Mutational analysis of a nanobody designed against 2-hydroxychromene-2-carboxylate isomerase

The target was 2-hydroxychromene-2-carboxylate isomerase from Pseudomonadota.

Target sequence: MSRVIDYFLAPHSPWTYLGHERFVAIAREAGATVRPIPIDLLKLFSVSGGLPLSQRPAQRQAYRLLELRRFSRHLGMPMHVEPTFFPVVPHAAARLIIAVDEADGAEAALRLTGALLRAVWEQQRDIADAATLTAILGEQALPAERLARSAADDIGARYDANTQRAIDASLFGAPSYVIDGELFWGQDRLDFVQRALAADRP

Starting nanobody, numbered sequentially along the chain: QVQLQESGGGLVQAGGSLRLSCVASGRTEGIFRMVWFRQAPGKERKFVAAITGSSTHYAESVKGRFTISRDNAKNTVHLQMNSLKPEDTAVYYCHSPDSWSLDSYWGKGTQVTVSS

Predicted structure:
């Protein structure tokens, strides 16, 4: 039986960046269907007790940078842990993923998600900038028209509904993976995600 | 435990080609990402190329000249190096993080020397 994974993501999240390609590879190896679900992280934080990064205590901000460097080295990823265009407003990028998922399917949406994450964390690019988003679409062989589509009210309503779905499922951050109602939070839980997808688990 | 073994290094003239291989053995079911790094004498180790599942990524300095690929068995990764330049001279290391644990593994390295 093909398993379904609800993949709750934010296109500017460094933890989504660190895990994205490994998650996609794990899901494909297991023959699982991935449903990419972009969400509004600040909205999620506001109802789950999370703080926007700038409002966190200095100790937690420092530890975040330490952990990003640690995982970047561990994974061999060429990450800029303090990229030029971060913090960045993620809503246009998130809506673009929804539009691409609708028109071009989940594989294309996941490819776009990876490109948006690399734009922030590897390439010093501004994913809030419309010209940048258009360029990324072209680099991914996706039609430029997806940007205009992503601005439509119904795409915005889906983005809001995705975020409410995350709240209702008791999520508190990204990336989150939900398999058969079971929540896994964080790119450092992918070993448990892989084990959960194994058909012969007890 | 996973062991990584590089091969295929050597001496080559500028403009030439080499093909590096990295074989992973042991408990490899958690190995989804394989990375090539290189280290020139007296320099820090630098990212060259990576393959994660079917996704490939390259350092800007090697883009268009180097190709990373994986065998059907998924435990061997190759780095095809074309149009080699003297600045490509380095020890090339294979690296892999393990999705089943927080372990990561390094090969012993293979020397690539490009003469002008």

All structures and effects on binding described here were computed, and none was measured.

1. The first trial combined T56I+S99A. The binder's Thr56, in CDR2, had no persistent contact, while Ser99, in CDR3, shared a backbone hydrogen bond with the target's Asp191. The variant was predicted to bind far less strongly than the starting design. It could not be placed reliably on the target, and the trial could not separate the two mutations. The starting sequence remained the working design.

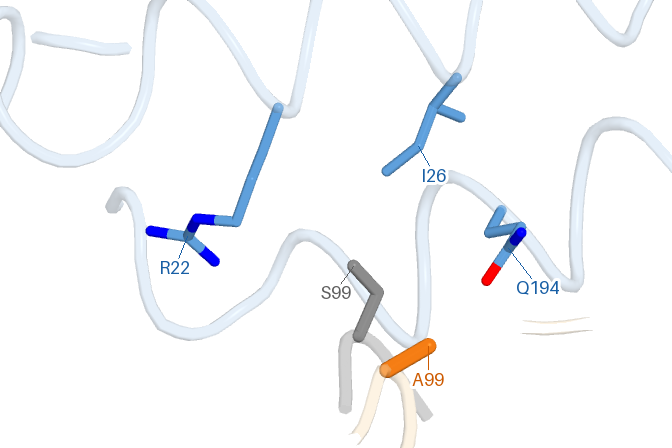
S99A near the target's Arg22, Ile26 and Gln194, with the old side chain in gray, the new one in orange and target residues in blue. Here and below, any dashes link polar atoms that lie close in one sampled model; the description keeps to bonds found in a majority of the models.

2. M34D+S99A paired the same CDR3 mutation with a change at CDR1 Met34, which had no lasting target contact. Given this pair, the model expected improved binding, and the variant became the working design. Neither new residue touched the target steadily. The binder's Trp100 gained contact with Asp191, while its Phe32 left Glu29 and Gln194 and its Lys74 lost a salt bridge to Glu29. These shifts did not explain the gain, and neither mutation could be credited alone. Since Ala99 was tolerated here, T56I became the likelier cause of the first result.

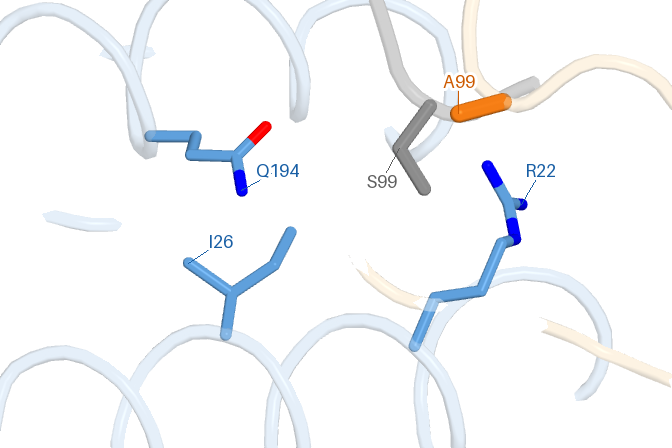
S99A with the target's Arg22, Ile26 and Gln194.

3. H57E+W100Y altered two contact residues. In CDR2, His57 lay against the target's Arg118 and Glu122, hydrogen bonding to the latter. In CDR3, Trp100 covered the target's Ile26, Leu190, Asp191 and Gln194, with a hydrogen bond to Gln194. With both swapped in, the nanobody ended up a much weaker predicted binder, and the pair was dropped. No dependable complex emerged. Repulsion between the new glutamate and Glu122 was plausible, but the tyrosine could also have contributed.

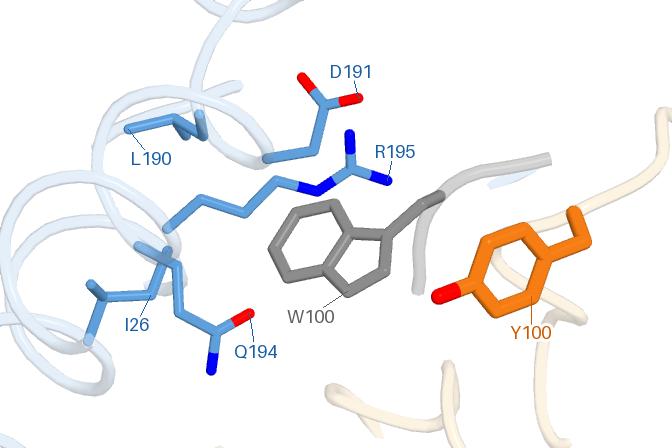
W100Y with the target's Ile26, Leu190, Asp191, Gln194 and Arg195.

4. T52D replaced a CDR2 threonine that rested on the target's Glu21 and Arg22 and hydrogen bonded to Glu21. According to the structural model, it sharply decreased binding, so Thr52 stayed. The variant found no settled position. Aspartate probably failed because it exchanged a hydrogen bond donor for a negative charge beside Glu21.

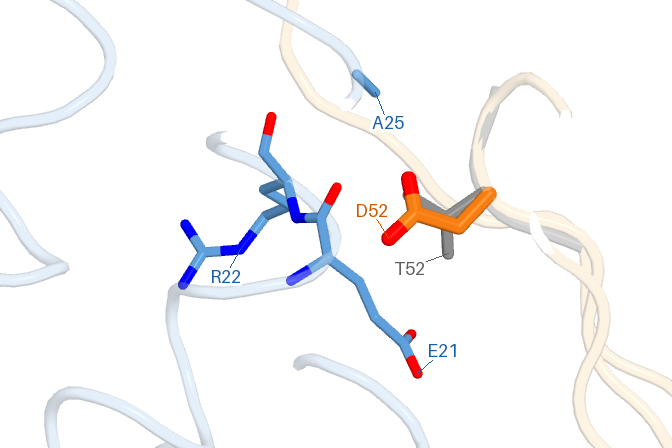
T52D with the target's Glu21, Arg22 and Ala25.

5. P97V changed a CDR3 proline that touched the target's His74 and Leu75. Were it adopted, the target was expected to be held about equally tightly, and the working design was left unchanged. Valine kept only the Leu75 contact, while the binder's Ala99 reached Arg22. The two similarly sized nonpolar residues appeared to serve comparably against the leucine.

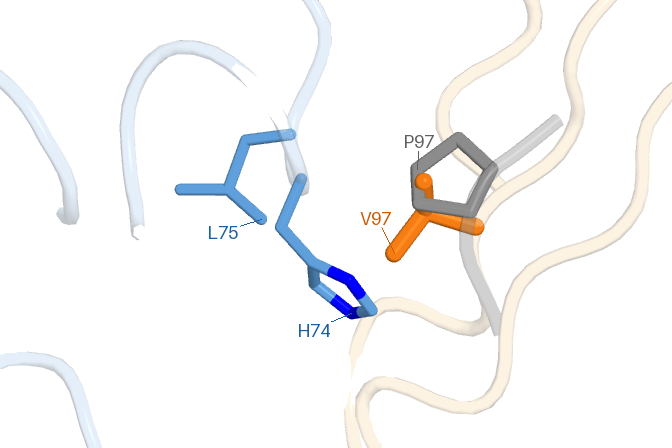
P97V with the target's His74 and Leu75.

6. H57D mutated only the binder histidine that contacted the target's Arg118 and Glu122. This variant was predicted to bind much less strongly than the working design and was discarded. Its placement was uncertain. An acid might have paired with Arg118, but it could not donate a hydrogen bond to Glu122 and would probably have repelled it.

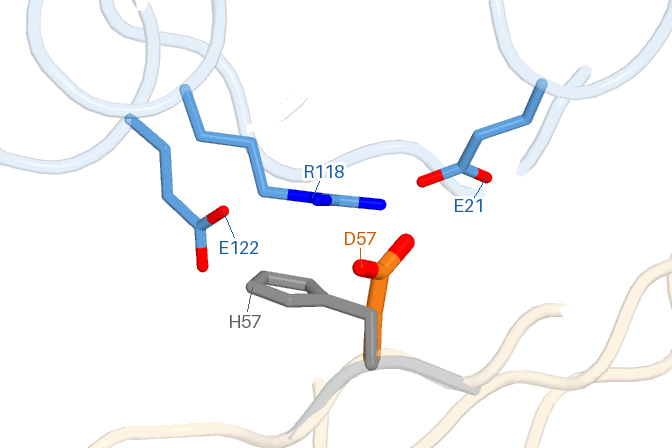
H57D with the target's Glu21, Arg118 and Glu122.

7. S101L replaced a CDR3 serine whose backbone hydrogen bonded to the target's His74. The model expected greatly diminished binding, and the serine was retained. No credible binding arrangement was found. Because the original contact ran through the backbone, the larger leucine may have acted indirectly, by disturbing the shape of the loop.

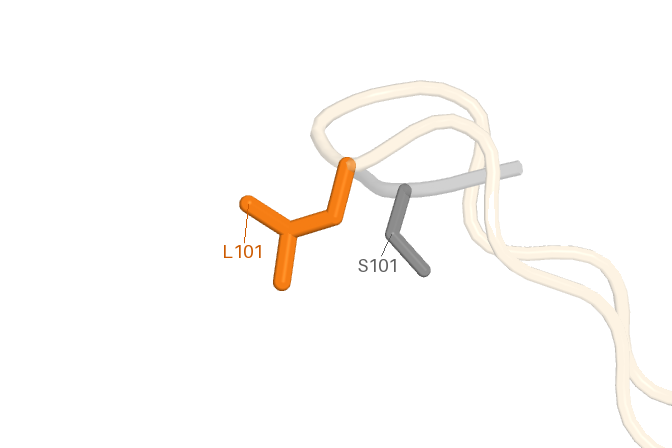
S101L, with no target residue close enough to be drawn.

8. W100V shrank the binder residue that spanned the target's Ile26, Leu190, Asp191 and Gln194. The swap yielded a stronger predicted binder and entered the working design. Valine gave up Leu190 and the hydrogen bond to Gln194 but still touched Ile26, Asp191 and Gln194. The binder's Arg33 gained contacts with Leu75 and Met77, and the backbone of its Ala99 formed a hydrogen bond to Arg22. A compact hydrophobic side chain may have let the surrounding loops sit closer to the target.

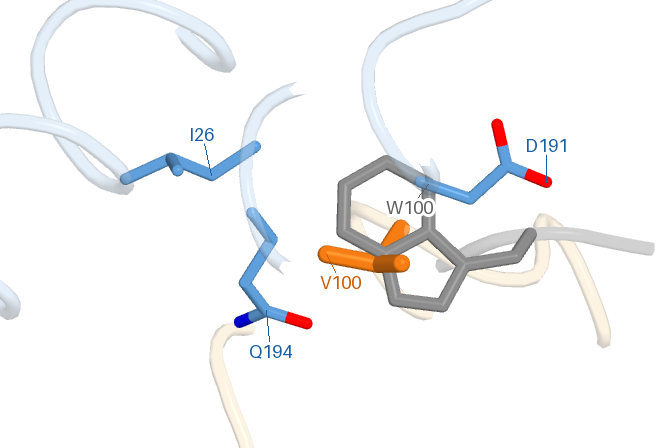
W100V with the target's Ile26, Asp191 and Gln194.

9. S104A removed the hydroxyl from a CDR3 serine that only grazed the target's His74. According to the structural model, binding increased, and the mutation was carried forward. Alanine touched His74 just as lightly, so the contacts offered no explanation.

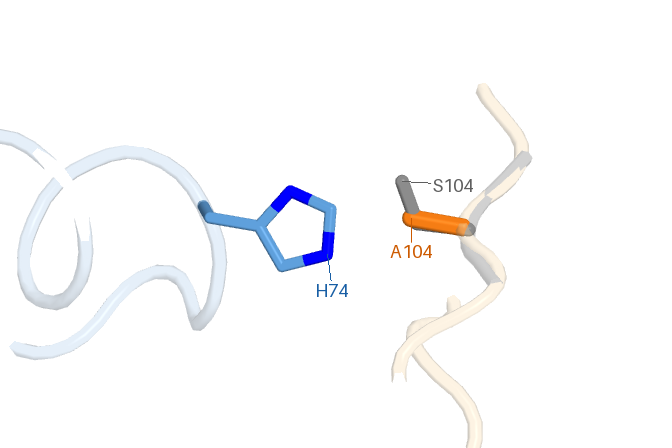
S104A with the target's His74.

10. V35Y enlarged a CDR1 valine in marginal contact with the target's Leu75 and Gly76. With tyrosine there, the target was expected to be held far more weakly, and Val35 was kept. The model could not position the variant with confidence. The ring probably crowded the stretch of target whose backbone was engaged by the binder's Arg33 and His95.

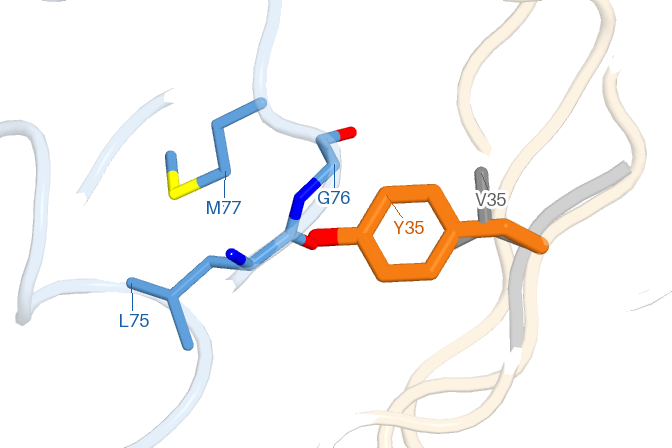
V35Y with the target's Leu75, Gly76 and Met77.

11. S54T added a methyl group to a CDR2 serine that hydrogen bonded to the target's Arg28. The variant was predicted to bind about as strongly as the working design, which it did not replace. Threonine made the same hydrogen bond, suggesting that the hydroxyl mattered more than the added bulk.

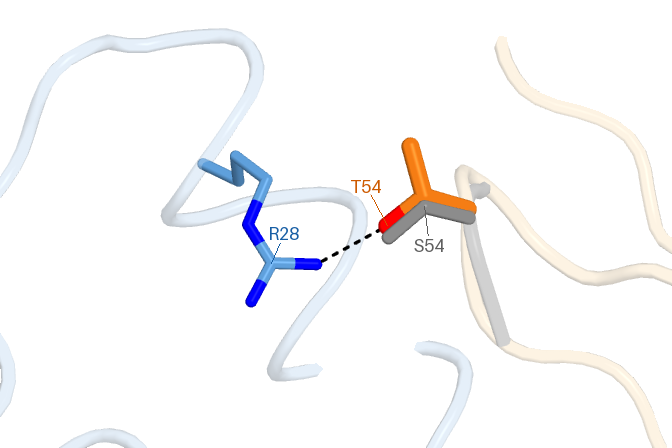
S54T with the target's Arg28.

12. A104D placed an acid where the binder's alanine had brushed the target's His74. The model expected markedly diminished binding, so alanine stayed. Both Asp104 and the binder's Leu102 now pressed against His74, while its Arg33 lost contact with Leu75. Closer contact thus brought no predicted benefit. With alanine ranking above serine and aspartate, this position may have favored a small nonpolar residue.

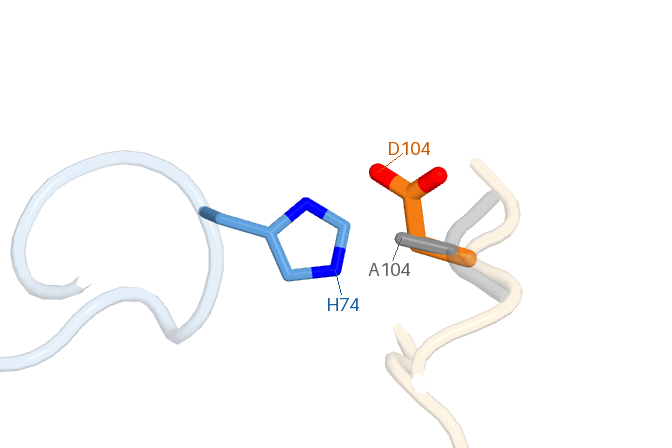
A104D with the target's His74.

13. G53F introduced an aromatic ring at a CDR2 glycine that just reached the target's Ala25. The swap left a far weaker predicted binder and was rejected. No well-defined complex was obtained. There was probably too little room against the target helix, although the loop may also have needed glycine's backbone flexibility.

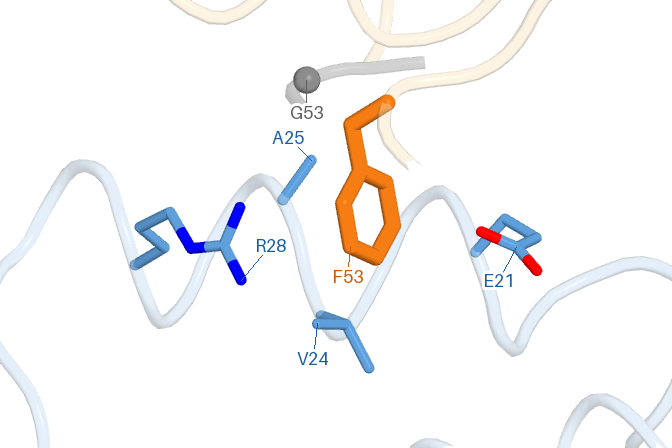
G53F with the target's Glu21, Val24, Ala25 and Arg28.

14. H57L put a nonpolar residue in place of the binder histidine that met the target's Arg118 and Glu122. According to the structural model, binding decreased steeply, and His57 was retained. The variant again lacked a reliable placement. Since leucine is uncharged, repulsion could not account for every loss at this position. The common factor was more likely removal of the imidazole ring and its hydrogen bond to Glu122.

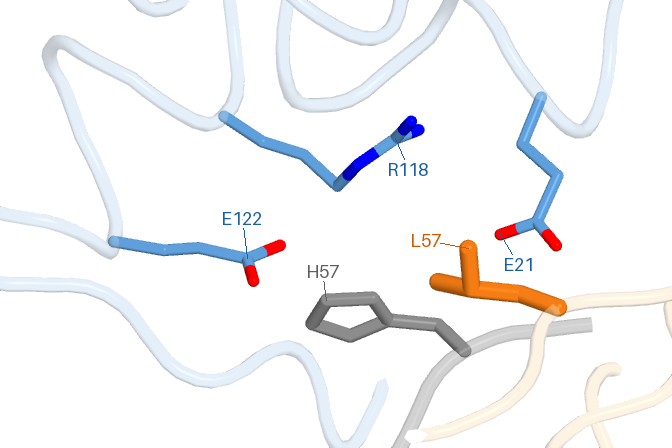
H57L with the target's Glu21, Arg118 and Glu122.

15. H57E, this time alone, replaced the same partner of the target's Arg118 and Glu122. The target was expected to be held much more weakly, and the mutation was set aside. The model gave no trustworthy complex, consistent with a need for the histidine's ring and hydrogen bonding. H57E could therefore have accounted for trial 3 by itself, leaving the effect of W100Y unknown.

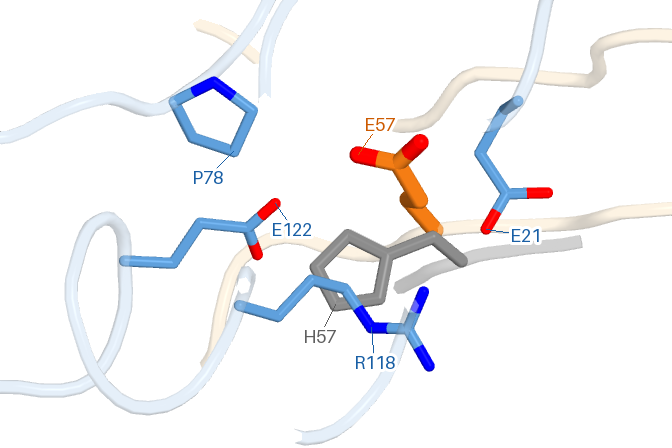
H57E with the target's Glu21, Pro78, Arg118 and Glu122.

16. S55G removed a CDR2 side chain at a position that only skimmed the target's Glu21. The variant was predicted to bind far less strongly and was not kept. Its position on the target was unresolved. So slight a contact hardly explained the loss, but glycine may have loosened the loop carrying the binder's Thr52 and His57.

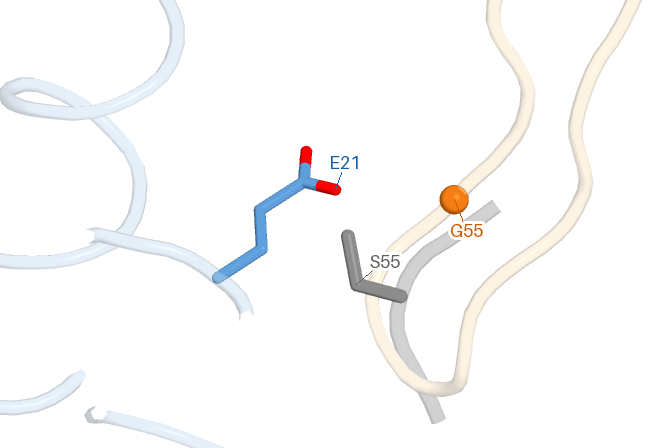
S55G with the target's Glu21.

17. P97V was tried again, now alongside W100V+S104A, where the binder's Pro97 touched only the target's Leu75. The model expected improved binding, and the variant became the working design. Valine preserved the Leu75 contact. The binder's Thr52 gained a hydrogen bond to Glu21 and its Leu102 reached Arg22, while its Arg33 left Leu75 and its Ala99 lost the hydrogen bond to Arg22. The contrast with trial 5 suggested that the value of valine depended on the rest of CDR3.

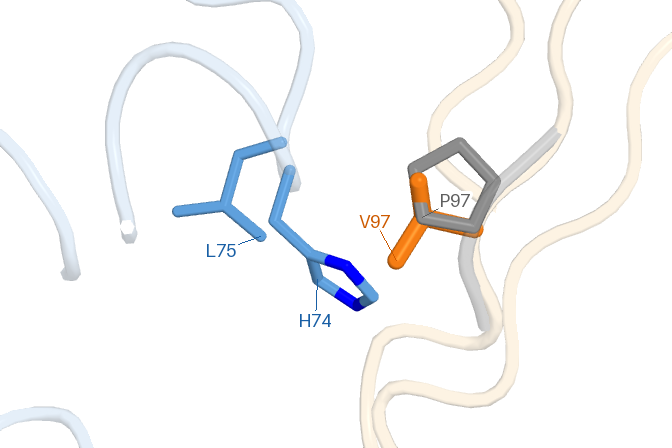
P97V with the target's His74 and Leu75.

The best design overall carried M34D+P97V+S99A+W100V+S104A. It was predicted to bind far better than the starting nanobody, with a confidently modelled interface.

Final sequence: QVQLQESGGGLVQAGGSLRLSCVASGRTEGIFRDVWFRQAPGKERKFVAAITGSSTHYAESVKGRFTISRDNAKNTVHLQMNSLKPEDTAVYYCHSVDAVSLDAYWGKGTQVTVSS

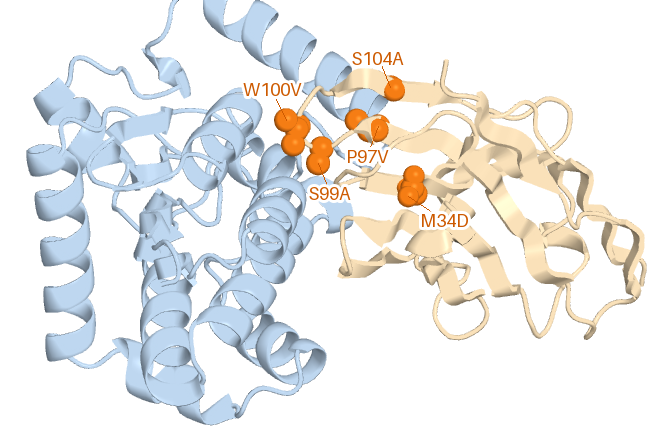
The final complex, with the target in pale blue, the binder in pale orange and side chains that differ from the start as orange spheres.

Taken together, the predictions favored a binder with uncharged, polar CDR2 contacts: Thr52 against the target's Glu21 and Arg22, serine or threonine at 54 for Arg28, and His57 for Arg118 and Glu122. In CDR3 they favored compact nonpolar residues, with Val97 on the target's Leu75, Val100 on Ile26, Asp191 and Gln194, and Ala104 near His74. Ala99, which touched the target's Arg22, and Asp34 were never assessed singly.

Several unmutated binder residues completed the modelled interface. Arg33 formed a salt bridge with Glu21 and, together with His95, hydrogen bonded to the target backbone from His74 to Gly76. Ile31 lay on Ala25, Ile26 and Glu29, the framework residues Phe37 and Phe47 covered Gly76 and Pro78, and Leu102 engaged Arg22 and His74. On the binder, the predictions disfavored acids at 52, 57 and 104, leucine at 57, bulky side chains at 35, 53 and 101, glycine at 55 and, less certainly, isoleucine at 56.